The target is the bacterial toxin RelG.

Target sequence: MMYTVKYHKNIVKTLKGISKSDQLFILSWINKNLINTKNPRIYGKSLNGEKKGLWRYRVGNYRIVVNIQDKELIILIIDIGHRKDIYR

Starting minibinder sequence: NESEEEKIKKGIRLGMLRLKFLESSEDYYEPNKDFAKFVIEDLQEFLRTYKNSDSPRAIEFRKKARKAIKEIAKKYGIEVEEQ

Here is the predicted structure of the unmutated complex.
Amino acid sequence: MMYTVKYHKNIVKTLKGISKSDQLFILSWINKNLINTKNPRIYGKSLNGEKKGLWRYRVGNYRIVVNIQDKELIILIIDIGHRKDIYR
Amino acid sequence: NESEEEKIKKGIRLGMLRLKFLESSEDYYEPNKDFAKFVIEDLQEFLRTYKNSDSPRAIEFRKKARKAIKEIAKKYGIEVEEQ
């Protein structure tokens, strides 16, 4: 069973705000590691607190937050953020 | 220090990755014109930036970009300006 990647509507705006070099790095990572994966959780860590039930991946200086929908075999990308912005 | 040819290679690679991402996601719940438009805009930017480049890679990718823009626009019902 292979998972496919879908993204939340706001991800387009987020990608436009990221440098093209970082977009290249992030999209390359997603294409290599998430698209058609059989094991979406092997590369990530579960989140706690208010984001309990979500997973995240660390991709360079960025975190990718996802909802893994096992019944639909979908990895839904909810957020892409710079690690520095996440530490408040 | 990055040469113009290295910038061209990166632009092509990003465009191809966005095309692959768009293709991989099209079968899901809500076909999303927003990402298709984003891909078209990126390809149009390449066309504008390198319209006068004599690089063989840029010449070849401009042809591919024009074809991809037309195909995506038709598939998703997106209006595009001829360039």
């Amino acid at each position: 069973m292979m998972y496919t990647v879908k993204y939340h509507k706001n991800i387009v705006k987020t990608l436009k705000g990221i440098s093209k070099s970082d977009q290249l790095f992030i999209l390359s990572w997603i294409n290599k590691n998430l698209i058609n994966t059989k094991n979406p959780r092997i590369y990530g860590k579960s989140l706690n607190g208010e984001k309990k039930g979500l997973w995240r991946y660390r991709v360079g200086n960025y975190r990718i937050v996802v909802n893994i929908q096992d019944k639909e075999l979908i990895i839904l990308i909810i957020d892409i953020g710079h690690r520095k912005d996440i530490y408040r | 220090n990055e040469s113009e040819e290295e910038k061209i290679k990166k632009g092509i690679r990003l465009g191809m990755l966005r095309l692959k991402f768009l293709e991989s996601s099209e079968d899901y719940y809500e076909p999303n014109k927003d990402f298709a438009k984003f891909v078209i805009e990126d390809l149009q930017e390449f066309l504008r930036t390198y319209k006068n480049s004599d690089s063989p890679r840029a010449i070849e990718f401009r042809k591919k970009a024009r074809k991809a823009i037309k195909e995506i626009a038709k598939k998703y019902g997106i209006e595009v300006e001829e360039q």

All structures described here are computer models, and every effect on binding is a prediction from scoring them, not a measurement.

Candidate 1 makes two mutations in the binder's first helix, Leu17→Asp and Phe21→Gln. Leu17 rests on target Leu27, Ser28 and Asn31, and Phe21 on target Tyr7, Leu27 and Ile30. The candidate is far inferior by the score to the starting sequence, which remains the working design. It cannot be placed reliably on RelG, probably because two polar side chains now face a largely hydrophobic patch.

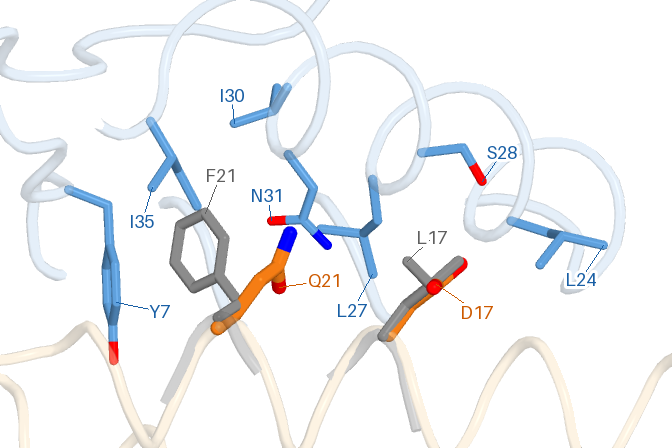
Leu17→Asp and Phe21→Gln, laid onto the earlier pose near target Tyr7, Leu27 and Asn31, with old side chains gray, new ones orange and target residues blue. Only one of the repeated predictions is pictured each time, with dashes for its possible hydrogen bonds; the text counts only contacts that most of the models share.

Candidate 2 combines Leu14→His in the first helix with Tyr28→Phe in the following loop. Leu14 lies against target Lys20 and Gln23, and Tyr28 against target Lys6. The pair greatly underperforms in silico, and no dependable binding mode emerges. Histidine may cover the aliphatic parts of these target side chains less well than leucine, or the lost tyrosine hydroxyl may matter.

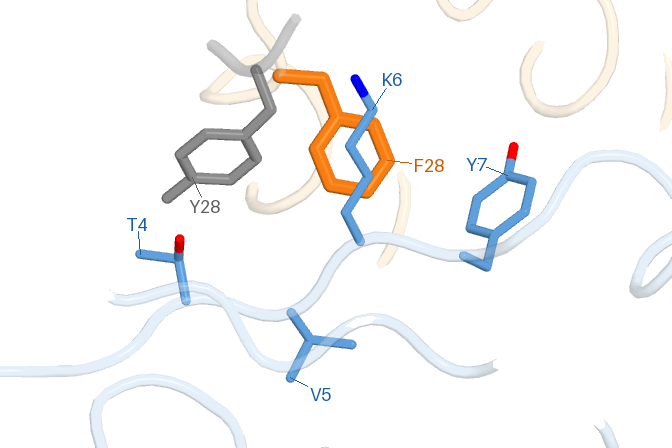
Tyr28→Phe, laid onto the earlier pose beside target Thr4, Val5, Lys6 and Tyr7.

Candidate 3 introduces Ser24→Asn and Glu26→Asp at the end of the first helix. Ser24 touches target Ile35, while Glu26 has no consistent partner. This candidate is superior by the score and becomes the working design. Asn24 only grazes target Val5 and Ile35, but Asp26 forms a salt bridge with target Lys6, and binder Tyr29 gains contact with target Leu76. The shorter acid may position its charge better, although the two mutations are not tested separately.

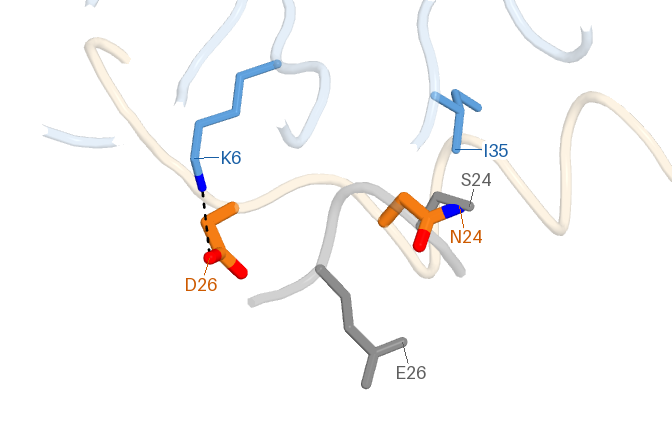
Ser24→Asn and Glu26→Asp with target Lys6 and Ile35.

Candidate 4 carries Leu14→Phe and Tyr29→Arg. Leu14 now contacts target Lys20, Gln23 and Leu24, and loop residue Tyr29 meets target His8 and Leu76. By the score, the result is far inferior to the working design. Its placement is uncertain: a rigid ring may crowd position 14, and arginine may be a poor substitute for an aromatic face beside target Leu76.

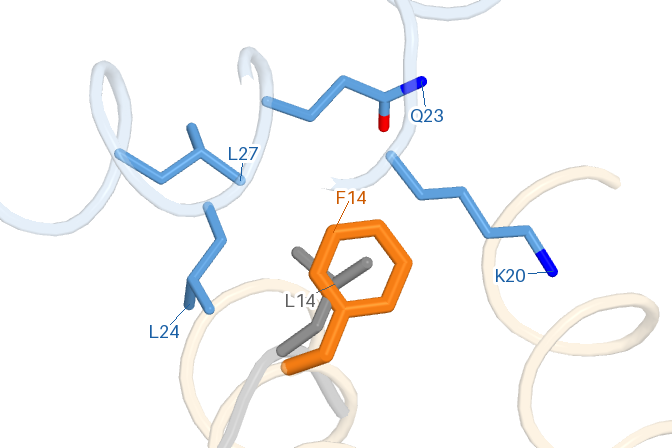
Leu14→Phe among target Lys20, Gln23, Leu24 and Leu27.

Candidate 5 pairs Leu14→Pro with Asp34→Asn. The leucine has the same partners, while Asp34, in the second helix, just brushes target Lys9 and Val12. This combination underperforms by a wide margin in silico and yields no trustworthy complex. Proline is the likelier cause, since it lacks the backbone amide hydrogen needed in the middle of a helix.

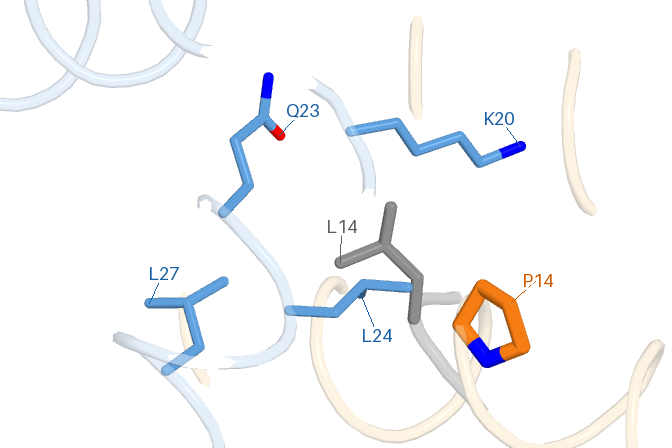
Leu14→Pro facing target Lys20, Gln23, Leu24 and Leu27.

In candidate 6, the mutations are Lys10→Val and Phe38→Val. Lys10, in the first helix, leans on target Leu24, and Phe38, in the second, covers target Val12, Leu15 and Lys16. The score ranks the candidate as far inferior, and its orientation on RelG is unresolved. Valine probably lacks the reach of either original residue, and its branching near the backbone is less favorable in helices.

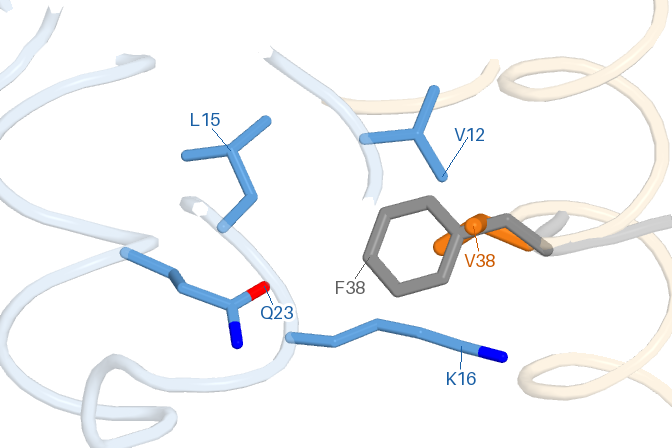
Phe38→Val with target Val12, Leu15, Lys16 and Gln23.

Candidate 7 tests Leu14→Glu with Phe21→Asp. Leu14 sits on target Lys20, Gln23 and Leu24, and Phe21 spans target Tyr7, Leu27, Ile30, Asn31 and Ile35. In silico, the candidate underperforms severely. No reliable arrangement is found, which fits the cost of burying carboxylates against nonpolar side chains, even with a target lysine nearby.

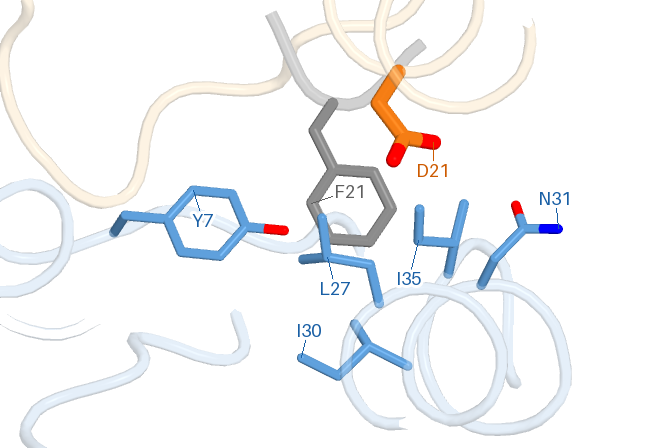
Phe21→Asp, laid onto the earlier pose near target Tyr7, Leu27, Ile30 and Ile35.

Candidate 8 makes Asn24→Val and Phe38→Trp. Asn24 has only glancing contact with target Val5 and Ile35, whereas Phe38 lies on target Val12, Leu15 and Lys16. The candidate outperforms the working design in silico and replaces it. The Val24 backbone hydrogen-bonds to target Lys6, and Trp38 keeps the phenylalanine's partners while also reaching target Gln23. The larger ring plausibly fills this surface better, but either mutation could contribute. Binder Lys20 no longer packs against target Asn31.

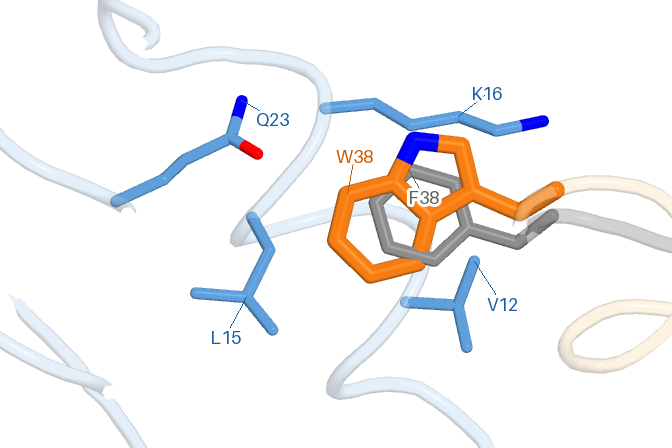
Phe38→Trp with target Val12, Leu15, Lys16 and Gln23.

Candidate 9 alters the first helix with Arg13→Asp and Lys20→Arg. Arg13 lies along target Leu24, and binder Lys20 hydrogen-bonds to target Asn31 and touches target Ile35. The candidate is comparable by the score, so the working design is kept. Arg20 preserves the hydrogen bond, Asp13 scarcely reaches target Leu24, and the Val24 backbone bond to target Lys6 disappears. The weakened contacts seem to matter little here.

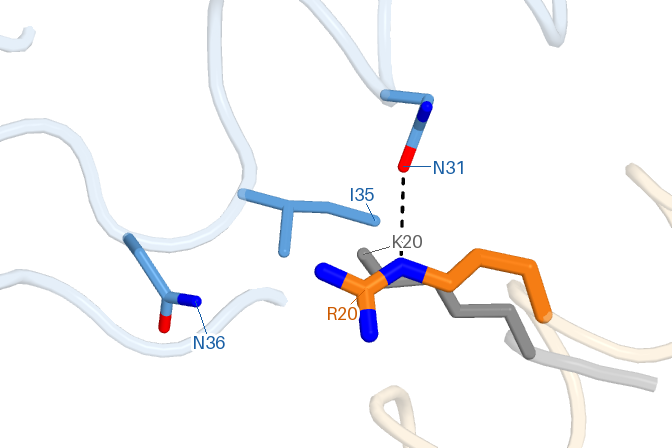
Binder Lys20→Arg beside target Asn31, Ile35 and Asn36.

Candidate 10 combines Phe21→Leu and Ser25→Leu, both in the first helix. Phe21 here contacts target Leu27, Ile30, Asn31 and Ile35, and Ser25 contacts target Lys6. The pair is far inferior by the score. Both leucines settle on target Tyr7, while Val24 loses its bond to target Lys6 and Trp38 loses contact with target Leu15. This suggests that the binder shifts, through loss of the ring, added bulk at position 25, or both.

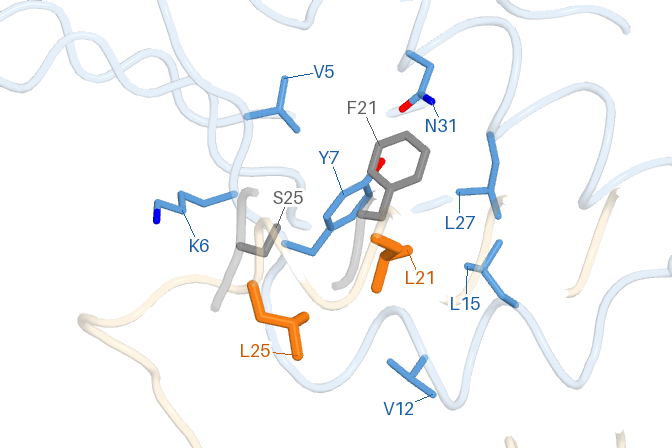
Phe21→Leu and Ser25→Leu near target Lys6, Tyr7, Leu27 and Asn31.

Candidate 11 introduces Leu14→Asn and Phe35→Tyr. Leu14 rests on target Lys20, Gln23 and Leu24, and Phe35, in the second helix, on target Tyr7 and Val12. The candidate strongly underperforms in silico, with no well-defined complex. Both mutations add polar groups at packing sites, where they may shed water without finding a hydrogen-bond partner.

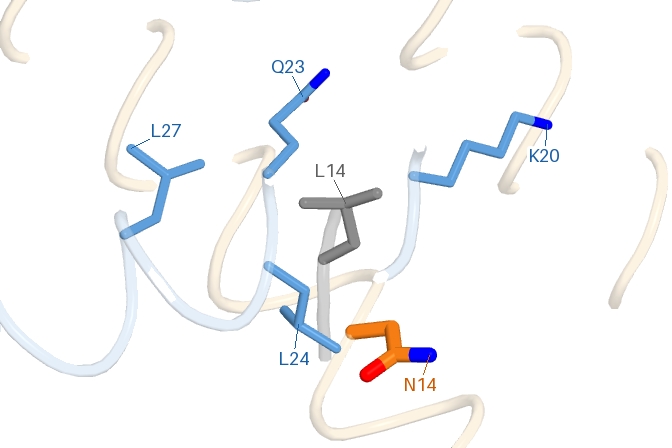
Leu14→Asn among target Lys20, Gln23, Leu24 and Leu27.

Candidate 12 carries Leu17→Asp and Val24→His. Leu17 covers target Leu27, Ser28 and Asn31, and Val24 makes its backbone bond to target Lys6. By the score, it is far inferior. Asp17 hydrogen-bonds to target Ser28 and Asn31 but leaves target Leu27, and His24 bonds to target Thr4 and touches target Ile35. Binder Lys20 trades its hydrogen bond to target Asn31 for simple packing. The new polar contacts apparently do not repay the loss of hydrophobic burial and existing bonds.

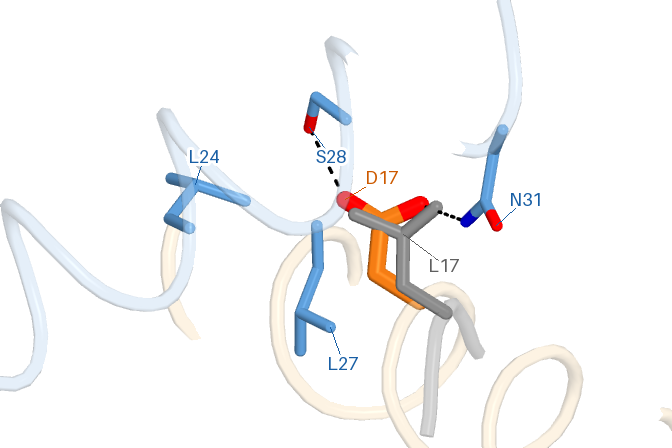
Leu17→Asp with target Leu24, Leu27, Ser28 and Asn31.

Candidate 13 has one mutation, Arg18→Leu, at a first-helix position that hydrogen-bonds to target Gln23. It outperforms in silico and is carried forward as the working design. Leu18 lies against target Leu27, binder Arg13 gains a hydrogen bond to target Ser28, and binder Asp42 gains a salt bridge to target Lys20. Leucine probably extends the helix's hydrophobic face, and removing a positive charge near that target lysine may also help.

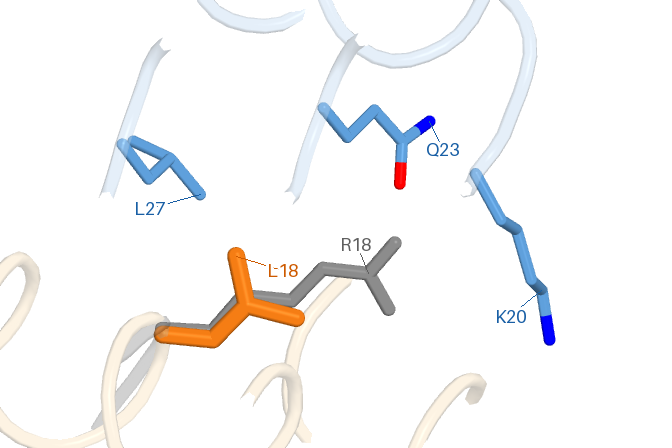
Arg18→Leu near target Lys20, Gln23 and Leu27.

Candidate 14 pairs Lys20→Asp with Asn32→Met. Binder Lys20 bonds to target Asn31 and rests on target Ile35, while loop residue Asn32 skims target Tyr7 and Val12. The candidate is far inferior by the score and cannot be positioned with confidence. Since arginine is tolerated at position 20, aspartate may fail by being short and unable to donate a hydrogen bond, though the methionine could share responsibility.

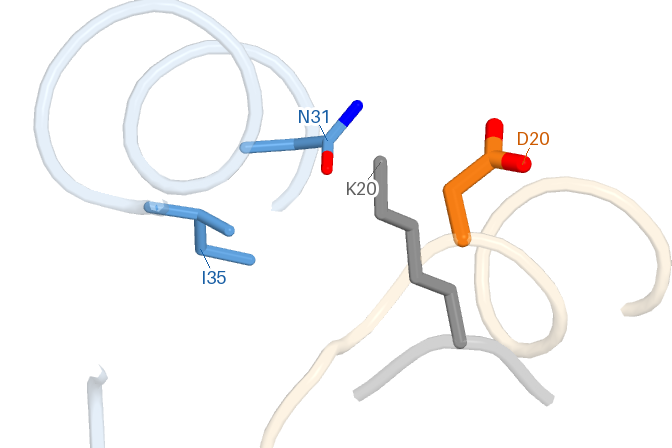
Binder Lys20→Asp beside target Asn31 and Ile35.

Candidate 15 makes only Phe21→Tyr, where the ring contacts target Tyr7, Leu27 and Ile30. In silico, it underperforms by a large margin. Tyr21 hydrogen-bonds to the backbone of target Leu27 and Asn31 and reaches target Ile35, but no longer touches target Ile30. Binder Arg13 and Tyr28 lose their hydrogen bonds to target Ser28 and Gln69, respectively, and binder Lys20 leaves target Ile35. Accommodating the hydroxyl likely displaces the ring and disturbs the wider interface.

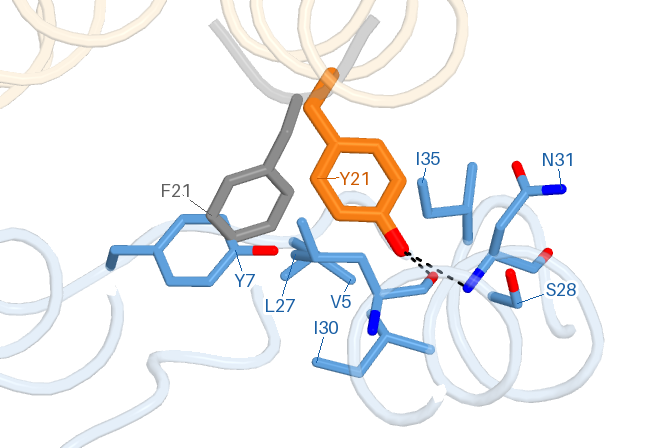
Phe21→Tyr among target Tyr7, Leu27, Ile30, Asn31 and Ile35.

Candidate 16 tests Phe21→Gln alone, removing the same ring from target Tyr7, Leu27 and Ile30. It is inferior by the score, and the working design stands. Gln21 hydrogen-bonds to target Tyr7 and the target Leu27 backbone and touches target Leu27 and Ile35, but misses target Ile30. Binder Val24 replaces binder Lys20 against target Ile35, and both Val24 and Tyr28 lose their contacts with target Lys6. Flexible glutamine may fit more easily than tyrosine, yet it probably buries less nonpolar surface than phenylalanine.

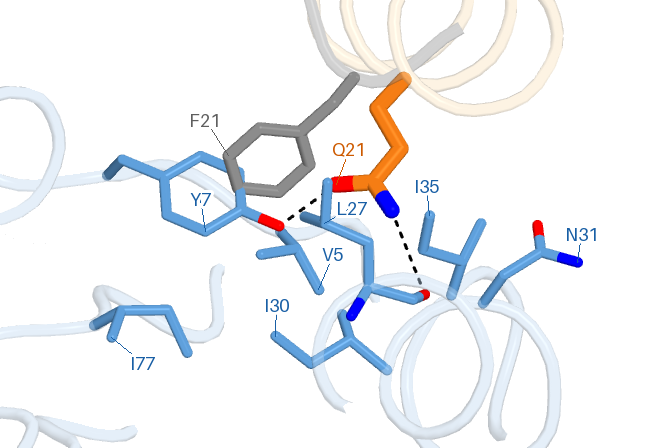
Phe21→Gln among target Tyr7, Leu27, Ile30, Asn31 and Ile35.

The best design of the series is candidate 13, which differs from the start by Arg18→Leu, Ser24→Val, Glu26→Asp and Phe38→Trp. It is far superior to the start by the score, and its interface is predicted with confidence.

Final sequence: NESEEEKIKKGIRLGMLLLKFLEVSDDYYEPNKDFAKWVIEDLQEFLRTYKNSDSPRAIEFRKKARKAIKEIAKKYGIEVEEQ

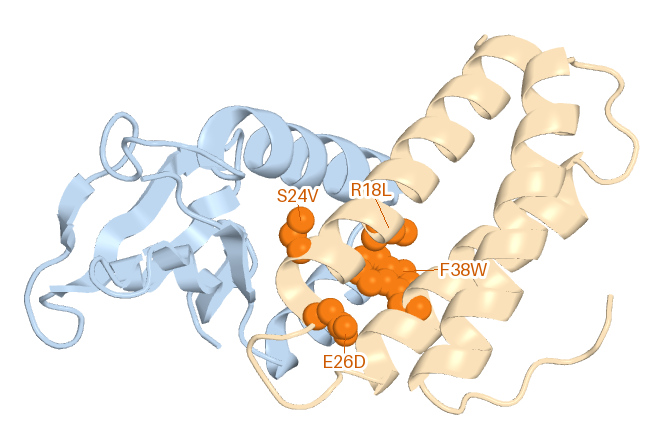
The final complex, with RelG pale blue, the binder pale orange and side chains that differ from the start as orange spheres.

Against RelG, the predictions favor a hydrophobic helical face made of binder Leu14, Leu17, Leu18 and Phe21, laid along the target helix around Leu27. The clearest evidence concerns positions 18 and 21, which are mutated singly: leucine is preferred to arginine at 18, and phenylalanine, which reaches target Ile30, is preferred to tyrosine or glutamine at 21. Every candidate that replaces Leu14 or Leu17 is far inferior, although each also carries a second mutation. On the second helix, the models favor Phe35 against target Tyr7 and Val12, and a large aromatic residue at 38 over target Val12, Leu15 and Lys16, again on evidence from paired mutations.

Around this core, the favored design sets acids opposite target lysines. Binder Glu41 pairs with target Lys16, Asp42 and Glu45 with target Lys20, and Asp27, rather than Asp26 in the final model, with target Lys6. Binder Tyr28 and Tyr29 cover the target strands around Leu76. Binder position 20 appears to suit a long hydrogen-bond donor such as lysine or arginine, while position 13 seems more permissive. The predictions argue against proline within the first helix, a small side chain at 38, and polar or charged groups in the hydrophobic core, even where these make new hydrogen bonds.